Designing a nanobody against a molybdopterin synthase sulfur carrier subunit

The target is the sulfur carrier subunit of molybdopterin synthase from Actinomycetes, a small protein involved in making the molybdenum cofactor. The binding site spans several strands and the nearby loops, including the C-terminal tail. The binder is a nanobody, numbered sequentially rather than by an antibody scheme. Every structure and binding outcome here is computed, not measured.

Target sequence: MQVHFFAAARSAAGTAQLSVPLAELSSATLGALIEHLGQSLEGTTPSGLTLAQVMEQCSFLVNGARSDAQAPLQDTDRVDVLPPFAGG

Starting binder: QVQLVESGGGLVQAGGSLRLSCAASGYTYYQVAMGWFRQAPGKEREGVAAMDFIREKTLYADSVKGRFTISRDKGKNTVYLQMDSLKPEDTATYYCAAIFYDEDGEELKHWGQGTQVTVSS

Predicted structure:
Amino acid sequence: MQVHFFAAARSAAGTAQLSVPLAELSSATLGALIEHLGQSLEGTTPSGLTLAQVMEQCSFLVNGARSDAQAPLQDTDRVDVLPPFAGG
Amino acid sequence: QVQLVESGGGLVQAGGSLRLSCAASGYTYYQVAMGWFRQAPGKEREGVAAMDFIREKTLYADSVKGRFTISRDKGKNTVYLQMDSLKPEDTATYYCAAIFYDEDGEELKHWGQGTQVTVSS
Repeated sequence: MQVHFFAAARSAAGTAQLSVPLAELSSATLGALIEHLGQSLEGTTPSGLTLAQVMEQCSFLVNGARSDAQAPLQDTDRVDVLPPFAGG
Repeated sequence: QVQLVESGGGLVQAGGSLRLSCAASGYTYYQVAMGWFRQAPGKEREGVAAMDFIREKTLYADSVKGRFTISRDKGKNTVYLQMDSLKPEDTATYYCAAIFYDEDGEELKHWGQGTQVTVSS
């Protein structure tokens, strides 16, 4: 699947997007993808937050639909990682 | 180019109502938040009401709670500010603001030109 990172999640991931095969996940769920991303990407935001920490505050879209950790995934899916705005 | 178009401002007597609208157009990837700020002459710009689309929450300044209501037309990238029980101290230029993420994951902040609201006693 294609994973797209926005704002603080992009900074922590060190990339704007990443391809992740389902074969690399423990299960075909959004929760397994989130765990995999937090373990495999070791960047930080300028303030020192890891991707795992940033994702605790994020919403996740699967093919444009807001989804929870139980959402099933396919290799053709698009996942968007959307942190809240930092405020002003 | 993203454009924010405000409407609905005007002159109204105290106790009256106005409804502001803000329509976002142009290139947007993800709309993250929209809201209203206001600025009276000689004062700093202050937040009035906002919708956080990521957290699915609305926020209000204490001074407007119970009198103002922010709402959204989900299909049109439009937010509204219903202003009831208006007071002379609500007189200000009201600005729409929006936060978007673009295709590259950058946060973009845009402001409208502002609409005048004048509340006479």

The site has a hydrophobic patch formed by F6, L61 and L82, which continues into P83, P84 and F85 of the tail. The charged R10, R66, R78 and D80 lie around it. All three of the binder's CDR loops reach this surface, and each mutant is made from, and compared with, the best design so far.

We begin with Y30V in CDR1. The binder's Y30 rests against target F6, L61, D80 and L82 and hydrogen bonds to D80. The variant is predicted to lose affinity. It has no reliable placement on the target, perhaps because valine is too short to cover the patch.

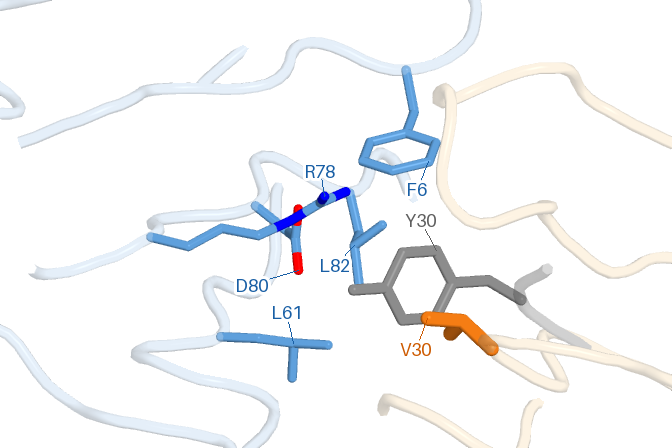
Y30V beside target F6, L61, D80 and L82, with the old side chain gray, the new one orange and the target's residues blue. Here and below, any dashes link polar atoms that lie close in one sampled model; the description keeps to bonds found in a majority of the models.

R55K changes a CDR2 arginine that lies against target P84. Introducing it lowers the predicted affinity, and the binder's position becomes uncertain. Lysine keeps the positive charge, so charge alone seems not to be what arginine contributes.

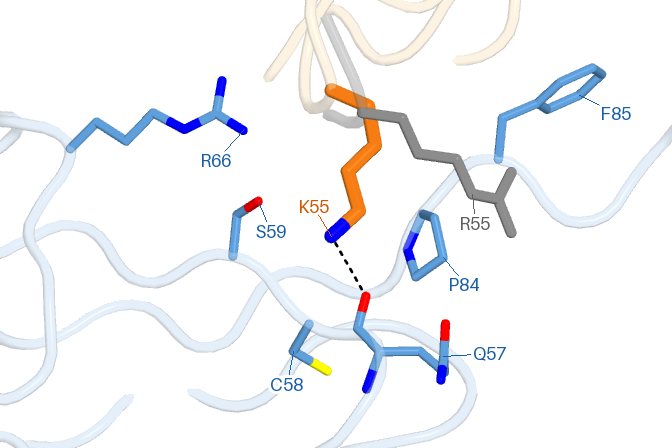
R55K near target R66, P84 and F85.

The next mutant combines Y30D, A33F and R55M. The binder's Y30 covers the hydrophobic patch, A33 touches target F85, and R55 touches P84. The computed effect on binding is detrimental, and no dependable complex emerges. An aspartate facing target D80 could be repelled, but no single swap can be blamed.

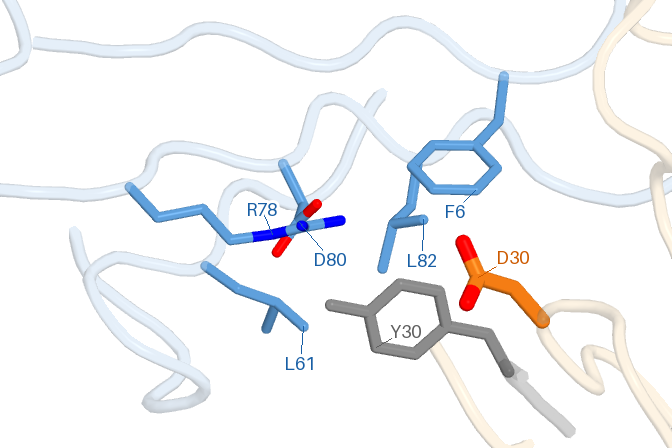
Y30D near target F6, L61, D80 and L82, with the variant laid onto the earlier design's pose.

R55F puts an aromatic ring where arginine meets target P84. According to the structural model, it decreases binding, and the fit is unresolved. Rings often stack well on proline, but that general preference evidently does not suffice here.

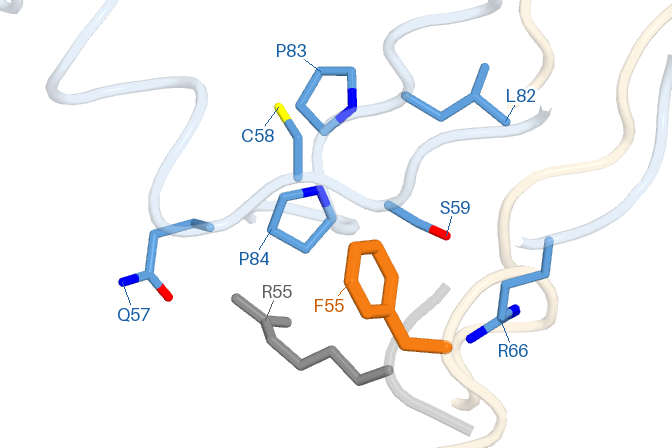
R55F near target R66, P83 and P84.

Y29L replaces a CDR1 tyrosine that contacts target F6 and hydrogen bonds to R78. The variant gains affinity in the prediction and becomes the best design so far. Leucine keeps the F6 contact without the hydrogen bond. A compact hydrophobic side chain may fit better here, and an exposed hydrogen bond, competing with water, is often worth little.

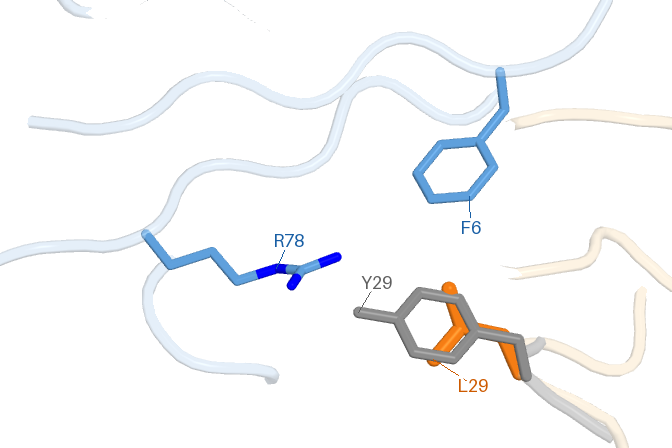
Y29L with target F6 and R78.

Now take L29Y, I99V and G105Y together. The binder's L29 touches target F6, while in CDR3, I99 touches F85 and G105 makes a backbone hydrogen bond with A7. Introducing the set lowers the predicted affinity. Y29 and V99 keep those contacts. Y105 keeps the backbone bond, lies against target H4, F6 and A16, and hydrogen bonds to H4 and Q17, and binder E107 gains a bond to the A86 backbone. Undoing Y29L may contribute to the loss, but the effects are not separated.

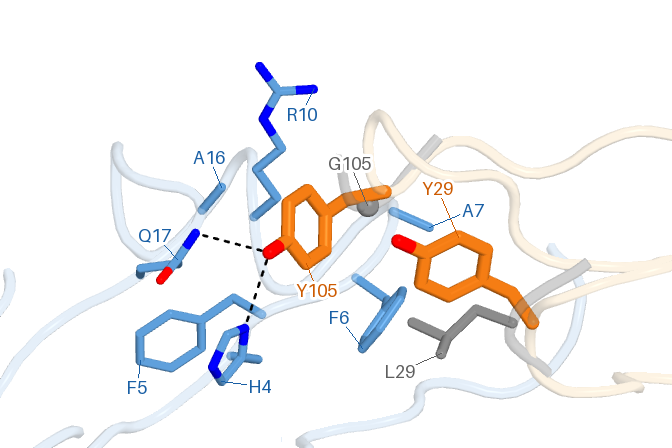
G105Y and L29Y with target H4, F6, A7, A16 and Q17.

Y30F removes the hydroxyl through which the binder's tyrosine bonds to target D80. The modelled effect is about neutral, and Y30 stays. Phenylalanine still covers target F6, L61, D80 and L82, suggesting that the ring matters more than the hydrogen bond.

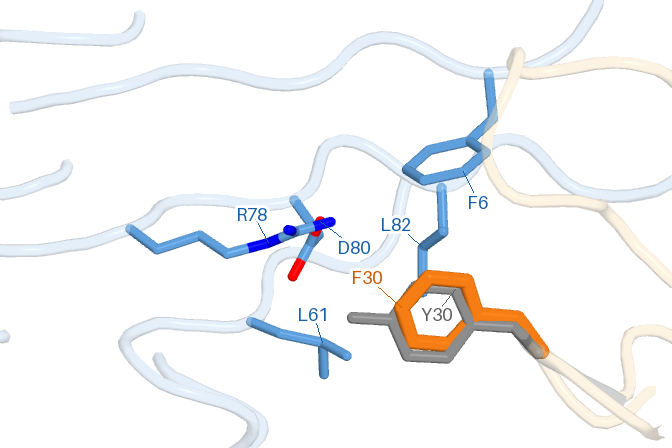
Y30F with target F6, L61, D80 and L82.

Y30P exchanges the same tyrosine, spread over the hydrophobic patch, for proline. According to the model, binding decreases sharply, with no trustworthy placement. Proline lacks the reach of an aromatic ring and may also distort CDR1.

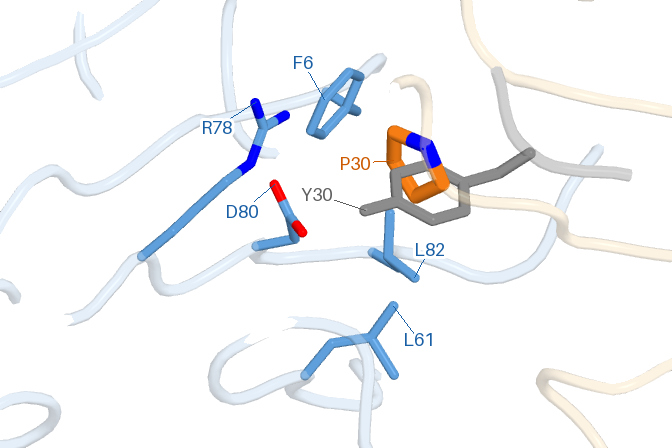
Y30P near target F6, L61, D80 and L82.

I54D changes a CDR2 isoleucine that nestles against target L82, P83 and P84, its backbone bonding to S59 and R66. The variant is expected to lose affinity. Aspartate hydrogen bonds to S59 and forms a salt bridge with R66, but gives up the hydrophobic contacts. The binder also shifts: L29 leaves target F6 for L61 and G64, Y30 bonds to R78 instead of D80, and R55 leaves P84. The new polar contacts apparently cannot replace a hydrophobic anchor.

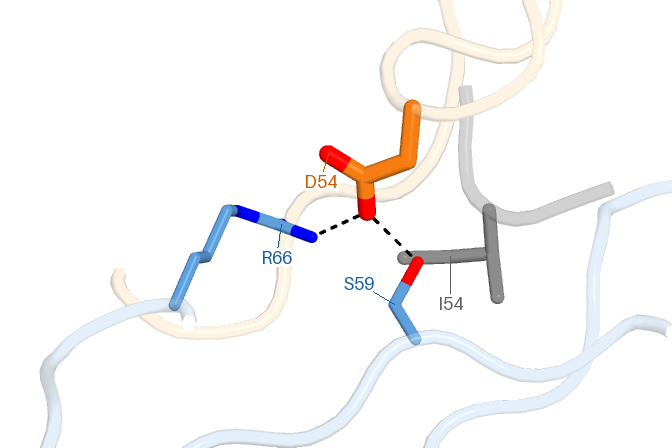
I54D with target S59 and R66, with the old binder laid onto the new pose.

Another mutant carries T28I, R55A and L108Y. Of the old residues, only R55 has a steady target contact, with P84. Introducing these swaps lowers the computed affinity. I28 and Y108 remain out of steady contact, A55 only grazes P84, and binder D52 gains a hydrogen bond to the F85 backbone. Losing arginine is a plausible cause, given the earlier swaps there, though it is not isolated.

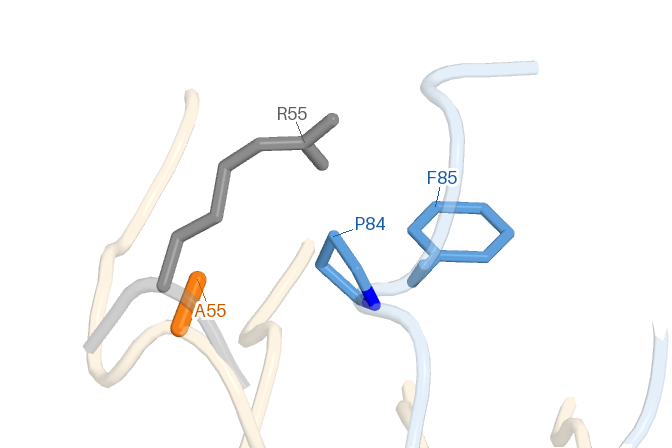
R55A with target P84 and F85.

Y30M offers a flexible side chain in place of the ring on target F6, L61 and L82. The predicted effect is strongly detrimental, and the complex is poorly defined. Methionine is large and hydrophobic, so the patch seems to need a flat, rigid ring in particular.

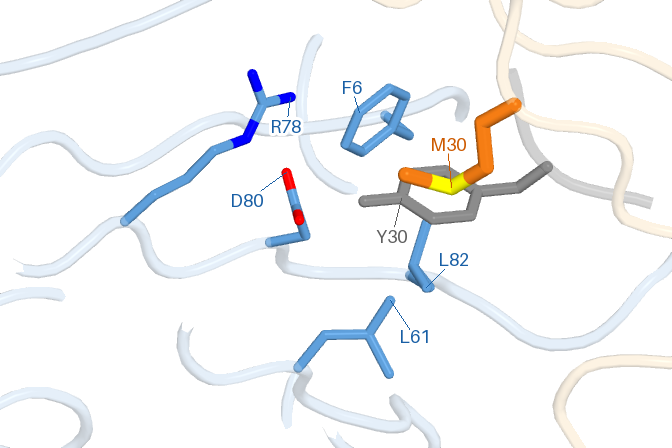
Y30M near target F6, L61, D80 and L82.

D102E lengthens a CDR3 residue that only brushes target F6. According to the model, it increases binding, and this mutant becomes the best design so far. Glutamate has the same charge and the same marginal contact, so the contacts do not explain the gain.

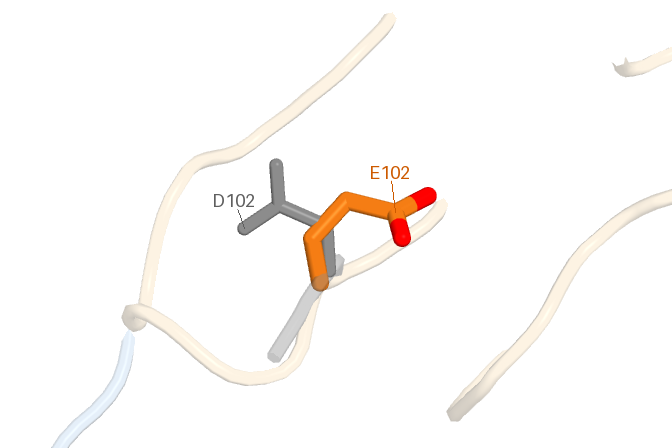
D102E, with no target residue close enough to be drawn.

Next comes G105Y alone, replacing the glycine whose backbone bonds to target A7. The variant loses affinity in the prediction. Tyrosine keeps that bond, lies along target H4, F6, A16 and Q17, and hydrogen bonds to H4 and Q17. Binder V32 picks up P84 and F85, and I54 picks up C58, but E103 loses its salt bridge with target R78. In this setting, accommodating the ring may cost more than the added contacts return.

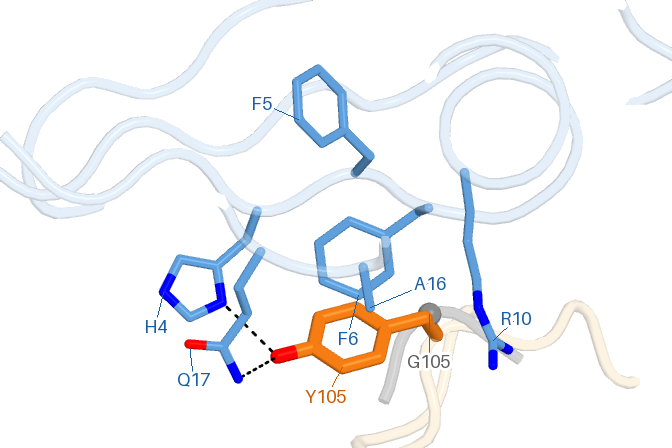
G105Y with target H4, F6, A16 and Q17.

R55V, E102I and G105R form the next mutant. In the best design so far, R55 touches target P84 and hydrogen bonds to the F85 backbone, E102 skims F6, and G105 pairs with the A7 backbone. Introducing the swaps greatly lowers the predicted affinity and leaves no credible placement. Valine cannot make arginine's side-chain hydrogen bonds, and R105 adds positive charge near target R10, but either explanation is tentative.

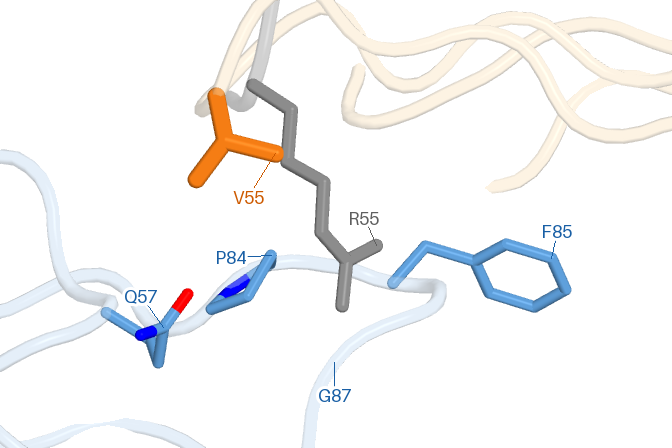
R55V near target Q57, P84 and F85.

Y101K, G105R and E106G all fall in CDR3. The binder's Y101 sits among target F6, A7, L82 and P83 and hydrogen bonds to the P83 backbone. G105 bonds to A7, and E106 now has only a faint contact with R10. The modelled effect is strongly detrimental, with no settled pose. Lysine in a hydrophobic site and a more positive loop near R10 are both plausible causes.

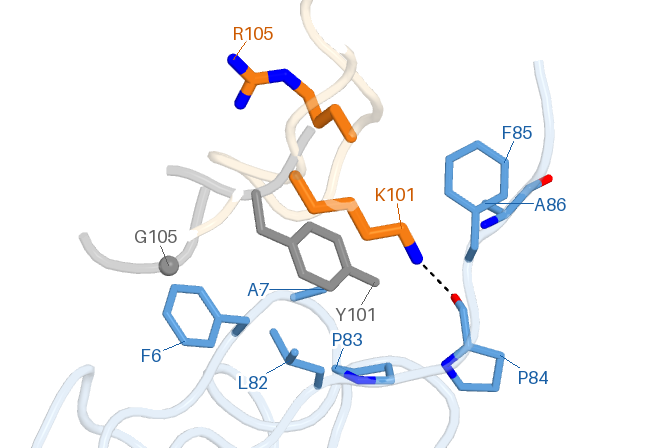
Y101K and G105R near target F6, A7, L82 and P83.

A50V enlarges a CDR2 residue with no steady target contact. According to the model, binding is essentially unaffected, and A50 stays. Valine reaches target F85, but the binder already contacts that ring, so the addition may be worth little.

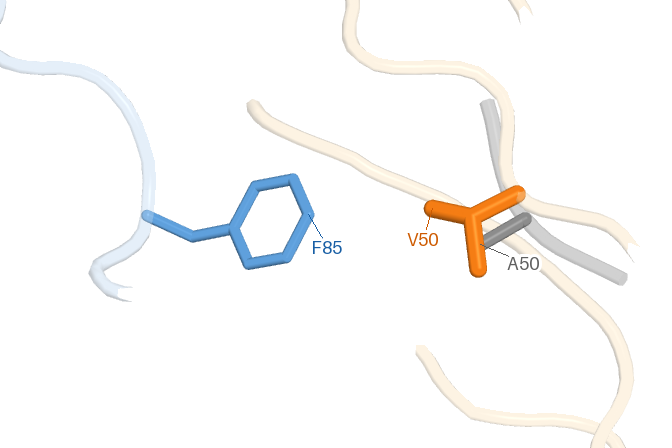
A50V with target F85.

Consider E102Y, E103D and E107L. The binder's E102 lightly touches target F6, E103 forms a salt bridge with R78, and E107 grazes A7 and F85. The variant is predicted to lose a great deal of affinity, and its placement is unreliable. The swaps remove negative charge and shorten the partner of R78, which may suit this arginine-bordered site poorly, but their shares are unknown.

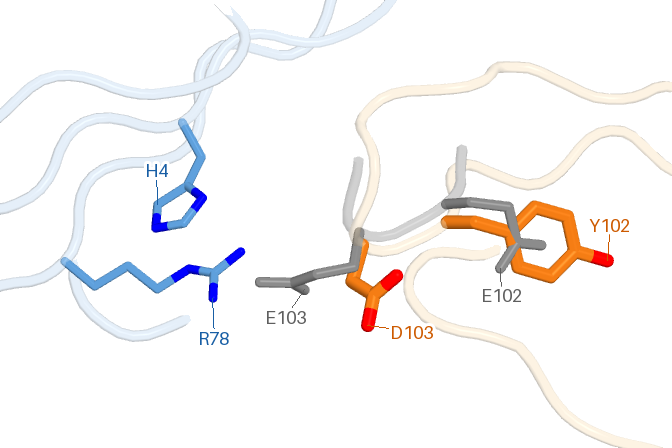
E103D and E102Y near target H4 and R78.

Now combine V32I and A33G in CDR1 with G105Y. The binder's V32 currently has no steady target contact, A33 touches target F85, and G105 bonds to A7. Introducing the set raises the predicted affinity, making this the best design so far. I32 now meets F85, while G33 hardly does. Y105 keeps the A7 bond and again covers H4, F6, A16 and Q17, bonding to H4 and Q17. Binder I54 gains target C58 and S59, and E107 bonds to the A86 backbone, although the salt bridge from E103 to R78 is lost. Because G105Y alone fares worse, the gain appears to need one or both CDR1 swaps, which may let F85 settle in a way that accommodates the tyrosine.

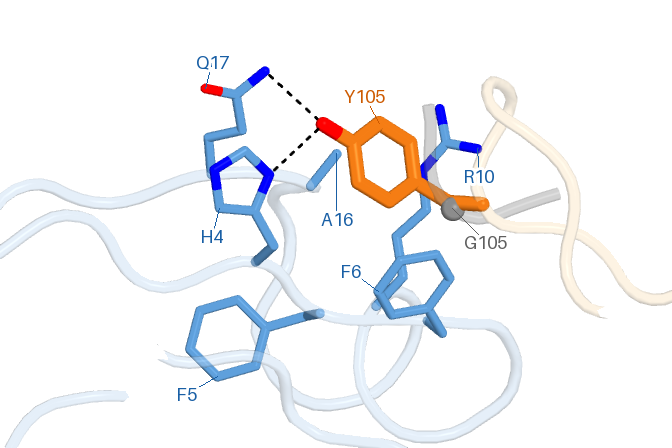
G105Y with target H4, F6, A16 and Q17.

That mutant is the best design overall, carrying Y29L, V32I, A33G, D102E and G105Y. It is predicted to bind far better than the starting binder, although its modelled interface is only moderately certain.

Final binder: QVQLVESGGGLVQAGGSLRLSCAASGYTLYQIGMGWFRQAPGKEREGVAAMDFIREKTLYADSVKGRFTISRDKGKNTVYLQMDSLKPEDTATYYCAAIFYEEDYEELKHWGQGTQVTVSS

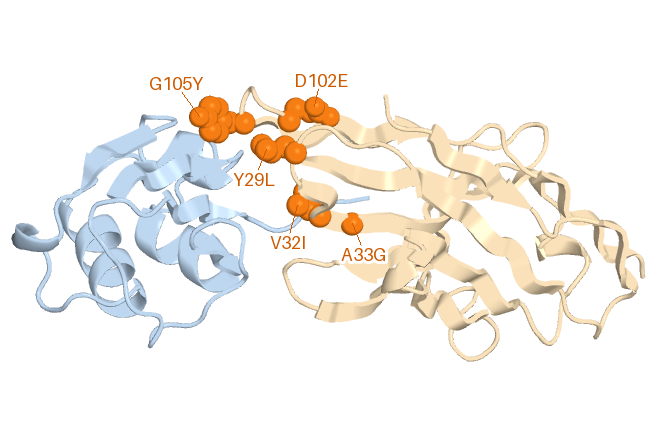
The whole final complex, with the target pale blue, the binder pale orange and the side chains that differ from the start as orange spheres.

What does this target want from a binder? The predictions favor covering the hydrophobic surface around target F6, L61, L82 and the tail prolines. At binder position 30 they favor an aromatic ring, tyrosine or phenylalanine, with leucine beside it at 29. They favor isoleucine over aspartate at 54, and arginine at 55 over every replacement tried. Y101 lies on the same surface and looks worth keeping, though it is never changed alone.

In the final model, target F85 is surrounded by binder I32, D52, L59, I99 and E107, while binder E56 and E106 pair with target R66 and R10. The predictions favor an acidic CDR3, including glutamate at 102, and support tyrosine at 105 only in the company of I32 and G33. They argue against nonaromatic residues at 30, against trading hydrophobic contact for a salt bridge at 54 and, more tentatively, against adding positive charge to CDR3. Extra contacts alone do not ensure better predicted binding.